The target is a Bacillaceae ferrochelatase, the enzyme that inserts iron into a porphyrin ring to make heme; the sequence here may cover only one domain. Its binding site combines helices, strands and loops, mixing aromatic and aliphatic side chains with basic ones.

Target sequence: MERKKIGLLVMAYGTPYQEEDIIPYYTHIRHGKRPSDDMIADLKNRYNHIGGISPLAKITLAQAKKLEEALNSRQNKVEYVMYLGLKHISPFIEDAIEQMKRDQMEEAVTMIASAFPLFLRISCLQSCRENHHFSHH

Starting 72-residue minibinder, the first lead: QDEQQIVMSLFQKILSDFDLDDDDEIEMAFVNEQFQYEYQKVKNNKKKQKKVVKKFIKKYLKIVKKVLKKKQ

Predicted starting complex, target first:
């Protein structure tokens, strides 16, 4: 018997994936206004000083996938389906919502990526056999 | 333990409560990325976590001071 599917919309501010994302990412933050060449050079220098573009985007995606797996492994009444939505870089929040509509998700739970460490710890320590919403418990 | 959450809450509150120009918002975004990555590297060491948290609270407060100085 197929379980009911619930969307898990994970939202975050977003970060660049690679160096060529610097200009479009910071342009989006500036509401479509490209940073000056001096600002771009300064940003690139700051990234070089810390060792380049961080792998944070990959870490965030991996954390979202681990949350999905944890929620689904702790009970069998529903199936959580993770969707990632970022504010300033692809995949954008609006694209994630449109995909949830195309997938005909009837319900969704939303969360902000900054709460991942707390929510992941709570899920791992709890028995979630009857939990239909992550934030409910 | 939830020191990461304190810094992330400060980030969101500064974005919402202060009148940041685009250059200040750019700096906030860069500092946020740097914080999250540095914190991730030390998430199993409470003393190092506190050091990272203090470092980045200072960076955020420096931005706020700059923003408030612009409004004089």
């Amino acid at each position: 018997m197929e379980r009911k599917k619930i969307g898990l919309l994970v939202m975050a501010y977003g970060t660049p994936y690679q160096e060529e994302d610097i200009i479009p990412y910071y342009t989006h933050i500036r509401h479509g206004k490209r940073p000056s060449d001096d600002m771009i050079a300064d940003l690139k220098n700051r990234y070089n000083h810390i060792g380049g573009i961080s792998p944070l985007a990959k870490i965030t995606l991996a954390q979202a996938k681990k949350l999905e797996e944890a929620l689904n492994s702790r009970q069998n009444k529903v199936e959580y389906v993770m969707y990632l939505g970022l504010k300033h870089i692809s995949p954008f929040i609006e694209d994630a919502i449109e995909q949830m509509k195309r997938d005909q998700m009837e319900e969704a739970v939303t969360m902000i990526a900054s709460a991942f460490p707390l929510f992941l710890r709570i899920s791992c320590l709890q028995s979630c056999r009857e939990n239909h919403h992550f934030s409910h418990h | 333990q939830d020191e990461q959450q304190i810094v992330m809450s400060l980030f969101q509150k500064i974005l919402s409560d202060f009148d940041l120009d685009d250059d200040d918002e750019i700096e906030m975004a860069f500092v946020n990325e740097q914080f999250q990555y540095e914190y991730q590297k030390v998430k199993n060491n409470k003393k190092k976590q506190k050091k990272v948290v203090k470092k980045f609270i200072k960076k955020y407060l420096k931005i706020v001071k700059k923003v408030l100085k612009k409004k004089q």

All structures and outcomes here are computed predictions, untested by experiment.

## Variant 1: Q34E+Q36L

In binder helix 2, Gln34 rests on target Ile50 and Gln36 on target Leu56. With both swaps, the variant is expected to bind about as well as the current lead. Leu36 keeps its partner, while Glu34 only grazes Ile50. Binder Tyr37 picks up Ile50 and binder Glu33 loses target Ser54, changes that may cancel out.

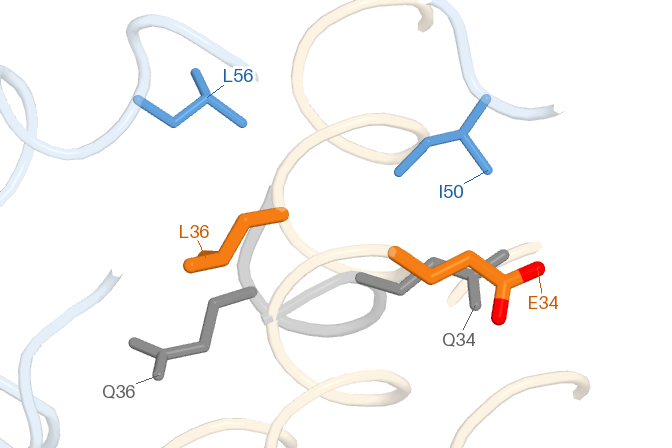
Q34E+Q36L beside target Ile50 and Leu56, with old side chains gray, new ones orange and target residues blue. Only one of the repeated predictions is pictured each time, with dashes for its possible hydrogen bonds; the text goes by what most predictions agree on, which may be fewer bonds.

## Variant 2: M8I+Q36L+Q40E

Met8, in binder helix 1, touches target Ser114; Gln36 and Gln40 meet target Leu56 and Ile59. Relative to the current lead, these swaps seem to disfavor complex formation. Positions 36 and 40 keep their partners, but Ile8 finds no stable contact and binder Glu33 loses its hydrogen bonds to target Ser54. Placing a charge against greasy Ile59 may also cost something.

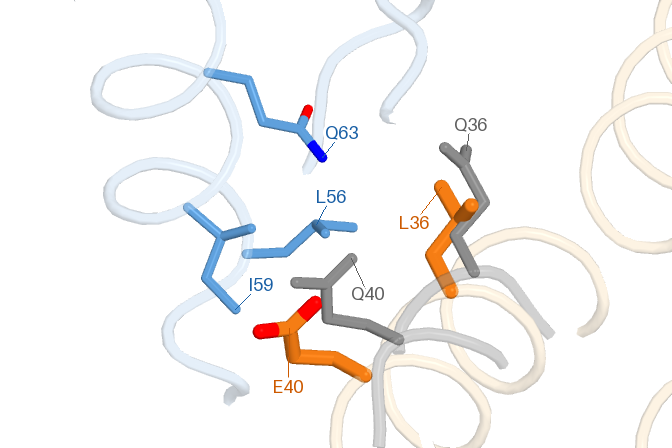
Q36L and Q40E with target Leu56, Ile59 and Gln63.

## Variant 3: D23N+E25M+Q40F

In helix 2, binder Asp23 brushes target Arg30 and Met39, Glu25 lies against target Ile29, and Gln40 against target Ile59. In predicted standing, this set roughly matches the current lead. Met25 and Phe40 keep the same partners and Asn23 stays peripheral, so the added hydrophobicity apparently finds little new surface.

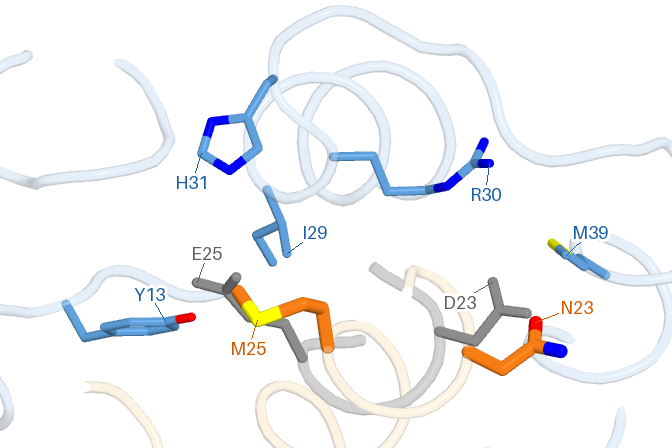
D23N and E25M near target Ile29, Arg30 and Met39.

## Variant 4: Q34A+Y37L

Binder Gln34 contacts target Ile50, and Tyr37 covers target Ser54 and Pro55. With these swaps, modelled binding holds about steady. Ala34 falls out of reach and Leu37 keeps only Ser54, suggesting that the lost contacts contribute little in this pose.

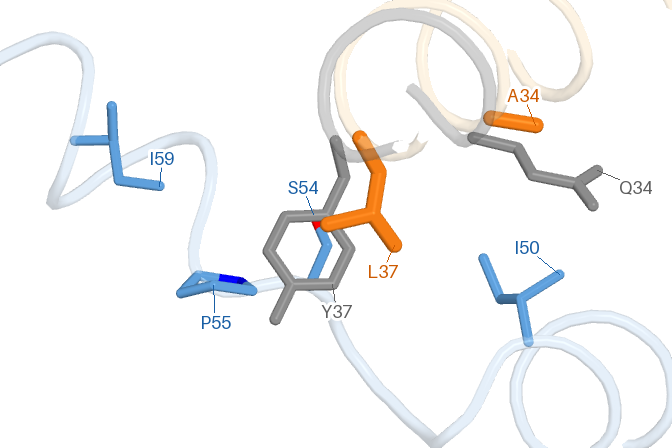
Q34A+Y37L beside target Ile50, Ser54 and Pro55.

## Variant 5: K13F+L15M+S16F

In helix 1, binder Leu15 leans on target Tyr13, while Lys13 and Ser16 have no lasting partners. Given these swaps, the variant is expected to surpass the current lead in binding, and it takes over.

The pose shifts. Phe16 nestles among target Met11, Ala12, Tyr13, Lys87, Ile93 and Ile112, and Phe13 meets target Phe119. Met15 keeps Tyr13, and its backbone hydrogen-bonds to Lys87. Binder Ser9 gains a hydrogen bond to the backbone of target Ala115. Burying a ring in that largely nonpolar pocket plausibly helps, though the swaps are not tested separately.

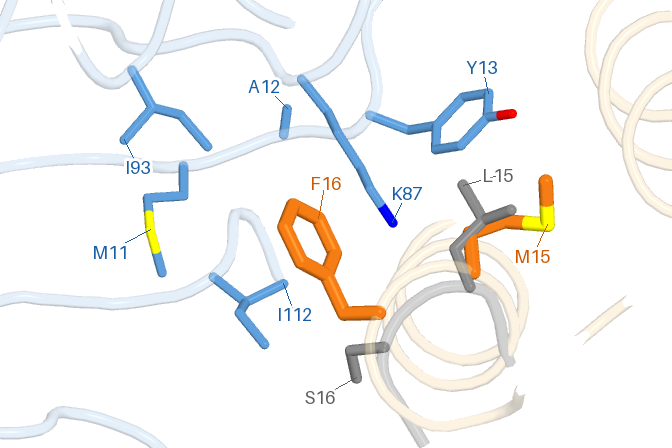
L15M and S16F near target Met11, Tyr13, Lys87 and Ile112, with the old binder laid onto the new pose.

## Variant 6: Q5M+M8T+M15W

Binder Gln5 skims target Gln63, Met8 lies across target Leu56, Ile59 and Gln63, and Met15 engages target Tyr13 and Lys87. Against the current lead, this combination seems to strongly disfavor complex formation. No reliable pose emerges, so explanations are tentative: tryptophan may crowd position 15, or threonine may leave a gap at 8.

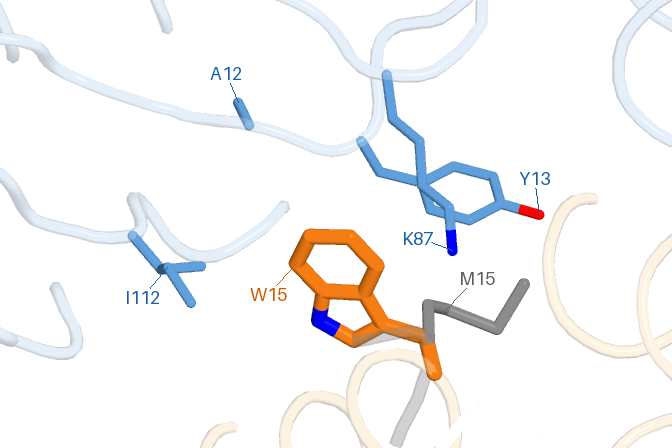
M15W with target Ala12, Tyr13, Lys87 and Ile112.

## Variant 7: D22Q+E33H

Binder Asp22 touches target Arg30; Glu33 rests on target Thr15 and Tyr47 and hydrogen-bonds to target Ser54. The pair's predicted standing is about level with the current lead. Gln22 hydrogen-bonds to the Arg30 backbone, while His33 preserves the Ser54 bond and adds target Ile53. Neutral polar groups can apparently replace both acids.

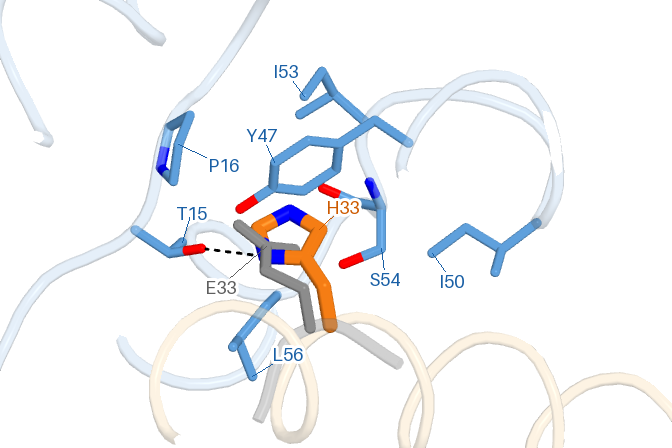
E33H among target Thr15, Tyr47, Ile53 and Ser54.

## Variant 8: E25I+F30A

Binder Glu25 now hydrogen-bonds to target Tyr13 and His88, and Phe30 sits against target Arg46, Tyr47 and Ile50. With these swaps, computed binding worsens sharply. The binder cannot be placed with confidence. Isoleucine cannot make those hydrogen bonds and alanine removes the ring, so either loss could be responsible.

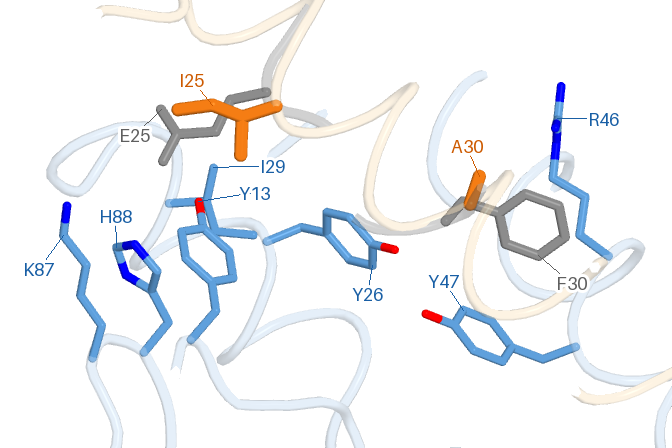
E25I+F30A near target Tyr13, Arg46, Tyr47 and His88.

## Variant 9: E25F+A29V+N32Q

Binder Glu25 bonds to target Tyr13 and His88, Ala29 touches target Tyr25, and Asn32 grazes target Thr15 and Leu56. This variant is expected to fall far short of the current lead in binding. Val29 keeps Tyr25 and Gln32 settles on Leu56. Phe25 still covers Tyr13 but makes neither hydrogen bond, and binder Ser9 loses its bond to target Ala115. Together with variant 8, this suggests that the shifted pose needs a polar group at 25.

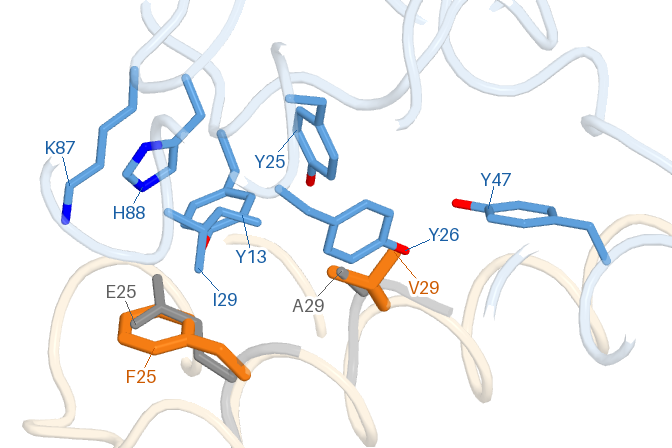
E25F and A29V beside target Tyr13, Tyr25, Ile29 and His88.

## Variant 10: F16A+N32I

Binder Phe16 fills the pocket around target Met11 and Ile112, whereas Asn32 only skims target Thr15 and Leu56. Relative to the current lead, the pair seems to heavily disfavor complex formation. No dependable pose is found. Emptying the pocket is the likelier cause, although N32I may contribute.

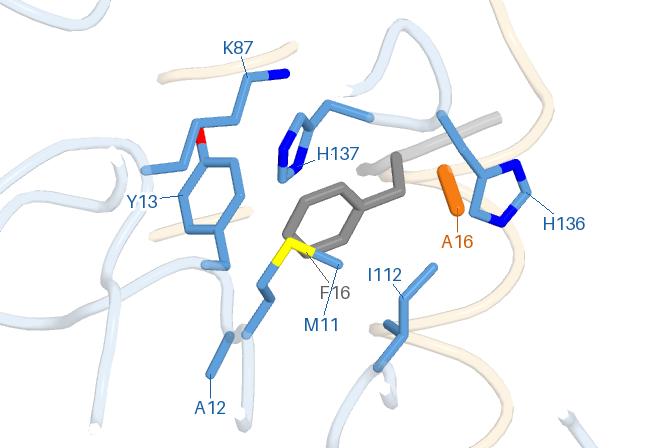
F16A with target Met11, Ala12, Tyr13, Lys87 and Ile112.

## Variant 11: D22P+Q34Y

Binder Asp22 contacts target Arg30, and Gln34 now hardly reaches target Ile50. In predicted standing, this set outperforms the current lead and replaces it. Pro22 touches both target Ile29 and Arg30, and Tyr34 lies against Ile50. Proline may steady the start of helix 2 while tyrosine covers nonpolar surface; their shares are unknown.

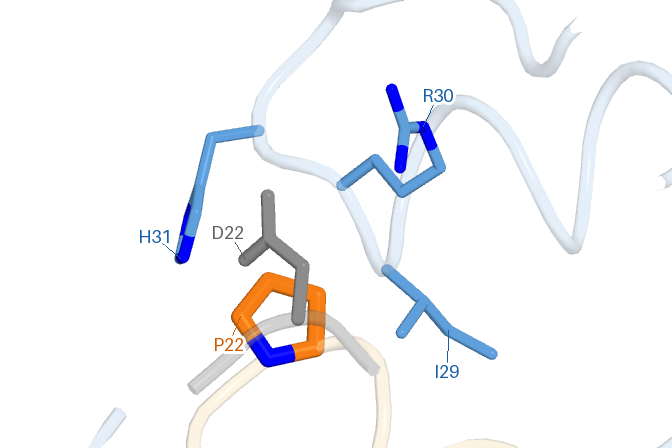
D22P beside target Ile29, Arg30 and His31.

## Variant 12: S9F+F16L+Y37L

Binder Ser9 hydrogen-bonds to the backbone of target Ala115, Phe16 occupies its pocket, and Tyr37 rests on target Ile50. With these swaps, modelled binding worsens. Phe9 stays against the loop without the hydrogen bond, and Leu16 loses target Tyr13 and Ile93. Leu37 gains neighbors and was tolerated in variant 4, so the helix 1 swaps look more suspect.

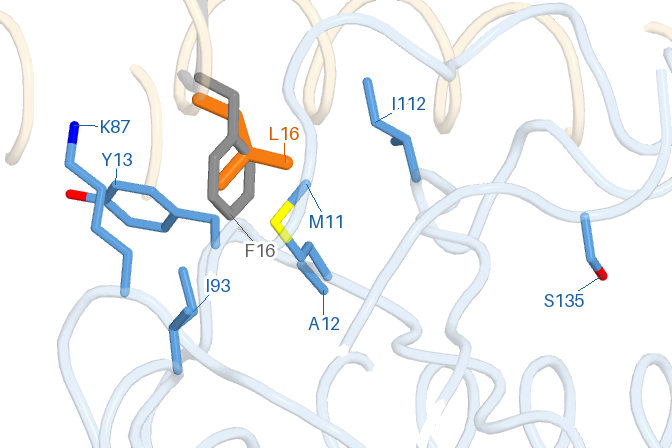
F16L among target Met11, Tyr13, Ile93 and Ile112.

## Variant 13: M8I+Q12N+F30M

Binder Met8 touches target Leu56. Gln12 meets target Ala12 and Ile112 and bonds to the target's Tyr13 backbone, while Phe30 covers target Arg46, Tyr47 and Ile50. The variant is expected to roughly equal the current lead in binding. Ile8 keeps Leu56, Asn12 keeps the hydrogen bond but loses Ile112, and Met30 trades Ile50 for target Leu43. Each replacement appears similar enough to serve.

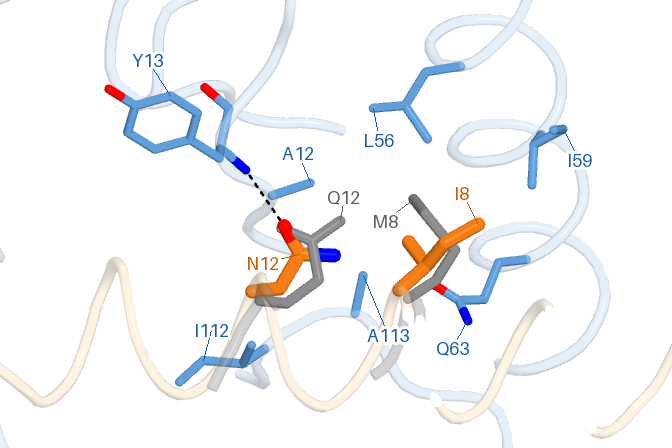
M8I and Q12N near target Ala12, Tyr13, Leu56 and Ile112.

## Variant 14: F30Q+E33F

Binder Phe30 lies on target Arg46, Tyr47 and Ile50, and Glu33 hydrogen-bonds to target Tyr47 and Ser54. Relative to the current lead, these swaps seem to disfavor complex formation. Gln30 exchanges packing for hydrogen bonds to target Tyr26 and Arg46, while Phe33 merely touches Tyr47. The site probably prefers nonpolar bulk at 30 and polarity at 33, an arrangement this pair reverses.

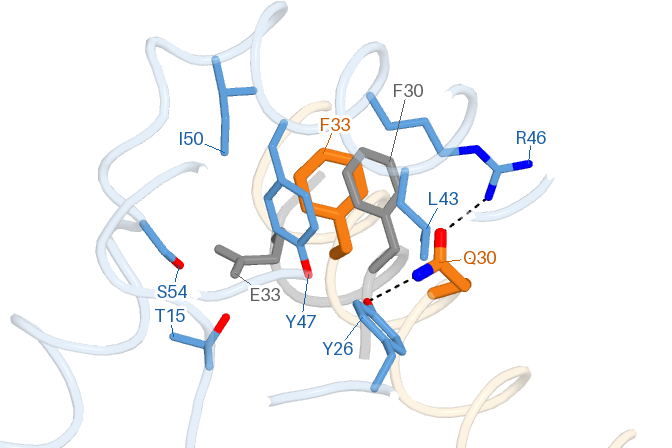
F30Q+E33F with target Tyr26, Arg46, Tyr47 and Ser54.

## Variant 15: A29V+K71N

Binder Ala29 now touches target Tyr13; Lys71, in helix 3, has no steady partner. The pair is predicted to outperform the current lead and is carried forward. Val29 stays on Tyr13 and Asn71 remains uninvolved. Binder Pro22 gains target His31 and Phe30 gains target Tyr26, though binder Glu33 loses its bond to target Tyr47. Valine may fit more snugly, but the contacts do not settle the cause. Its presence here makes it a less likely culprit in variant 9.

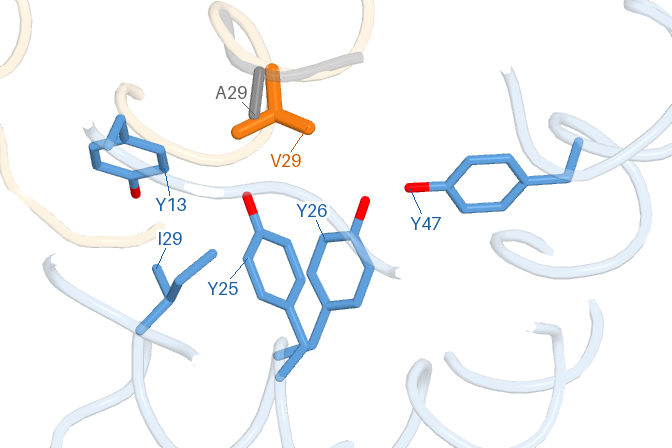
A29V beside target Tyr13, Tyr25 and Tyr26.

## Variant 16: S9T+M15F+P22F

Binder Ser9 bonds to the backbone of target Ala115, Met15 engages target Tyr13 and Lys87, and Pro22 spans target Ile29, Arg30 and His31. With these swaps, computed binding worsens greatly. Thr9 bonds to target Ser114 instead, Phe15 loses the backbone bond to Lys87, and Phe22 loses His31. Binder Phe16 also slips off target Met11 and Tyr13, hinting that the added bulk unseats helix 1.

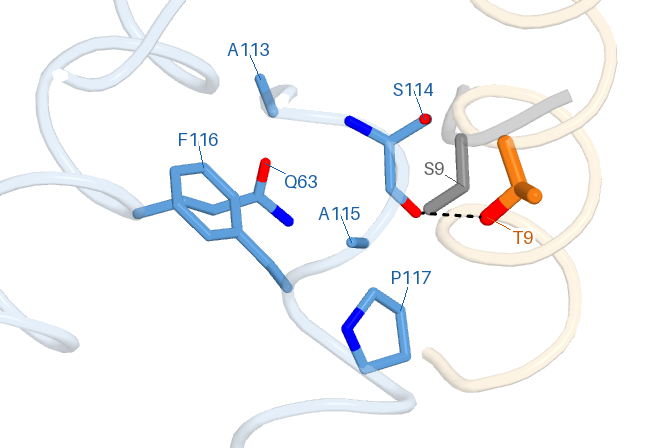
S9T near target Ser114, Ala115 and Phe116.

## What the target wants

The best design is variant 15, carrying K13F+L15M+S16F+D22P+A29V+Q34Y+K71N. It is predicted to bind far better than the start, with a confidently modelled interface.

Final sequence: QDEQQIVMSLFQFIMFDFDLDPDDEIEMVFVNEYFQYEYQKVKNNKKKQKKVVKKFIKKYLKIVKKVLKKNQ

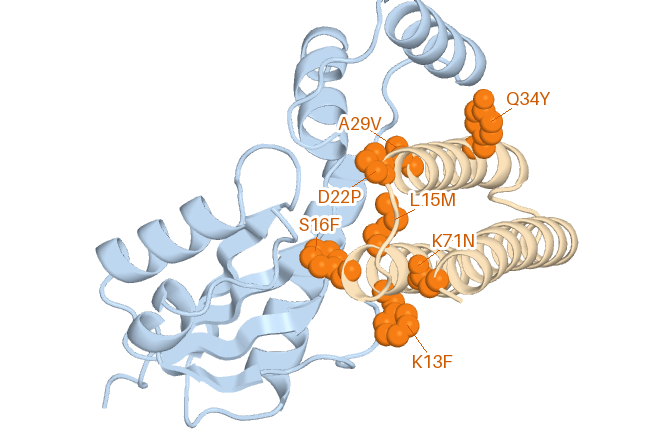
The final complex, with the target pale blue, the binder pale orange and side chains that differ from the start as orange spheres.

Because swaps come in groups, individual preferences are inferred. In binder helix 1, the predictions favor Phe16 in the pocket by target Met11 and Ile112, and flexible Met15 against target Tyr13. They also favor a small Ser9 and an amide at 12, both hydrogen-bonding to target backbone.

In helix 2, they favor Pro22 by target Arg30, Glu25 bonding to target Tyr13, and Val29 against the same ring. Position 30 suits a large hydrophobe, Phe or Met, by target Arg46 and Tyr47. Position 33 suits Glu or His bonding to target Ser54, and Tyr34 covers target Ile50.

The predictions argue against shrinking binder position 16, placing aromatics at 15, enlarging 9, or making 30 small or polar. Once Phe16 is seated, they also disfavor trading the hydrogen bonds at 25 or 33 for hydrophobic bulk.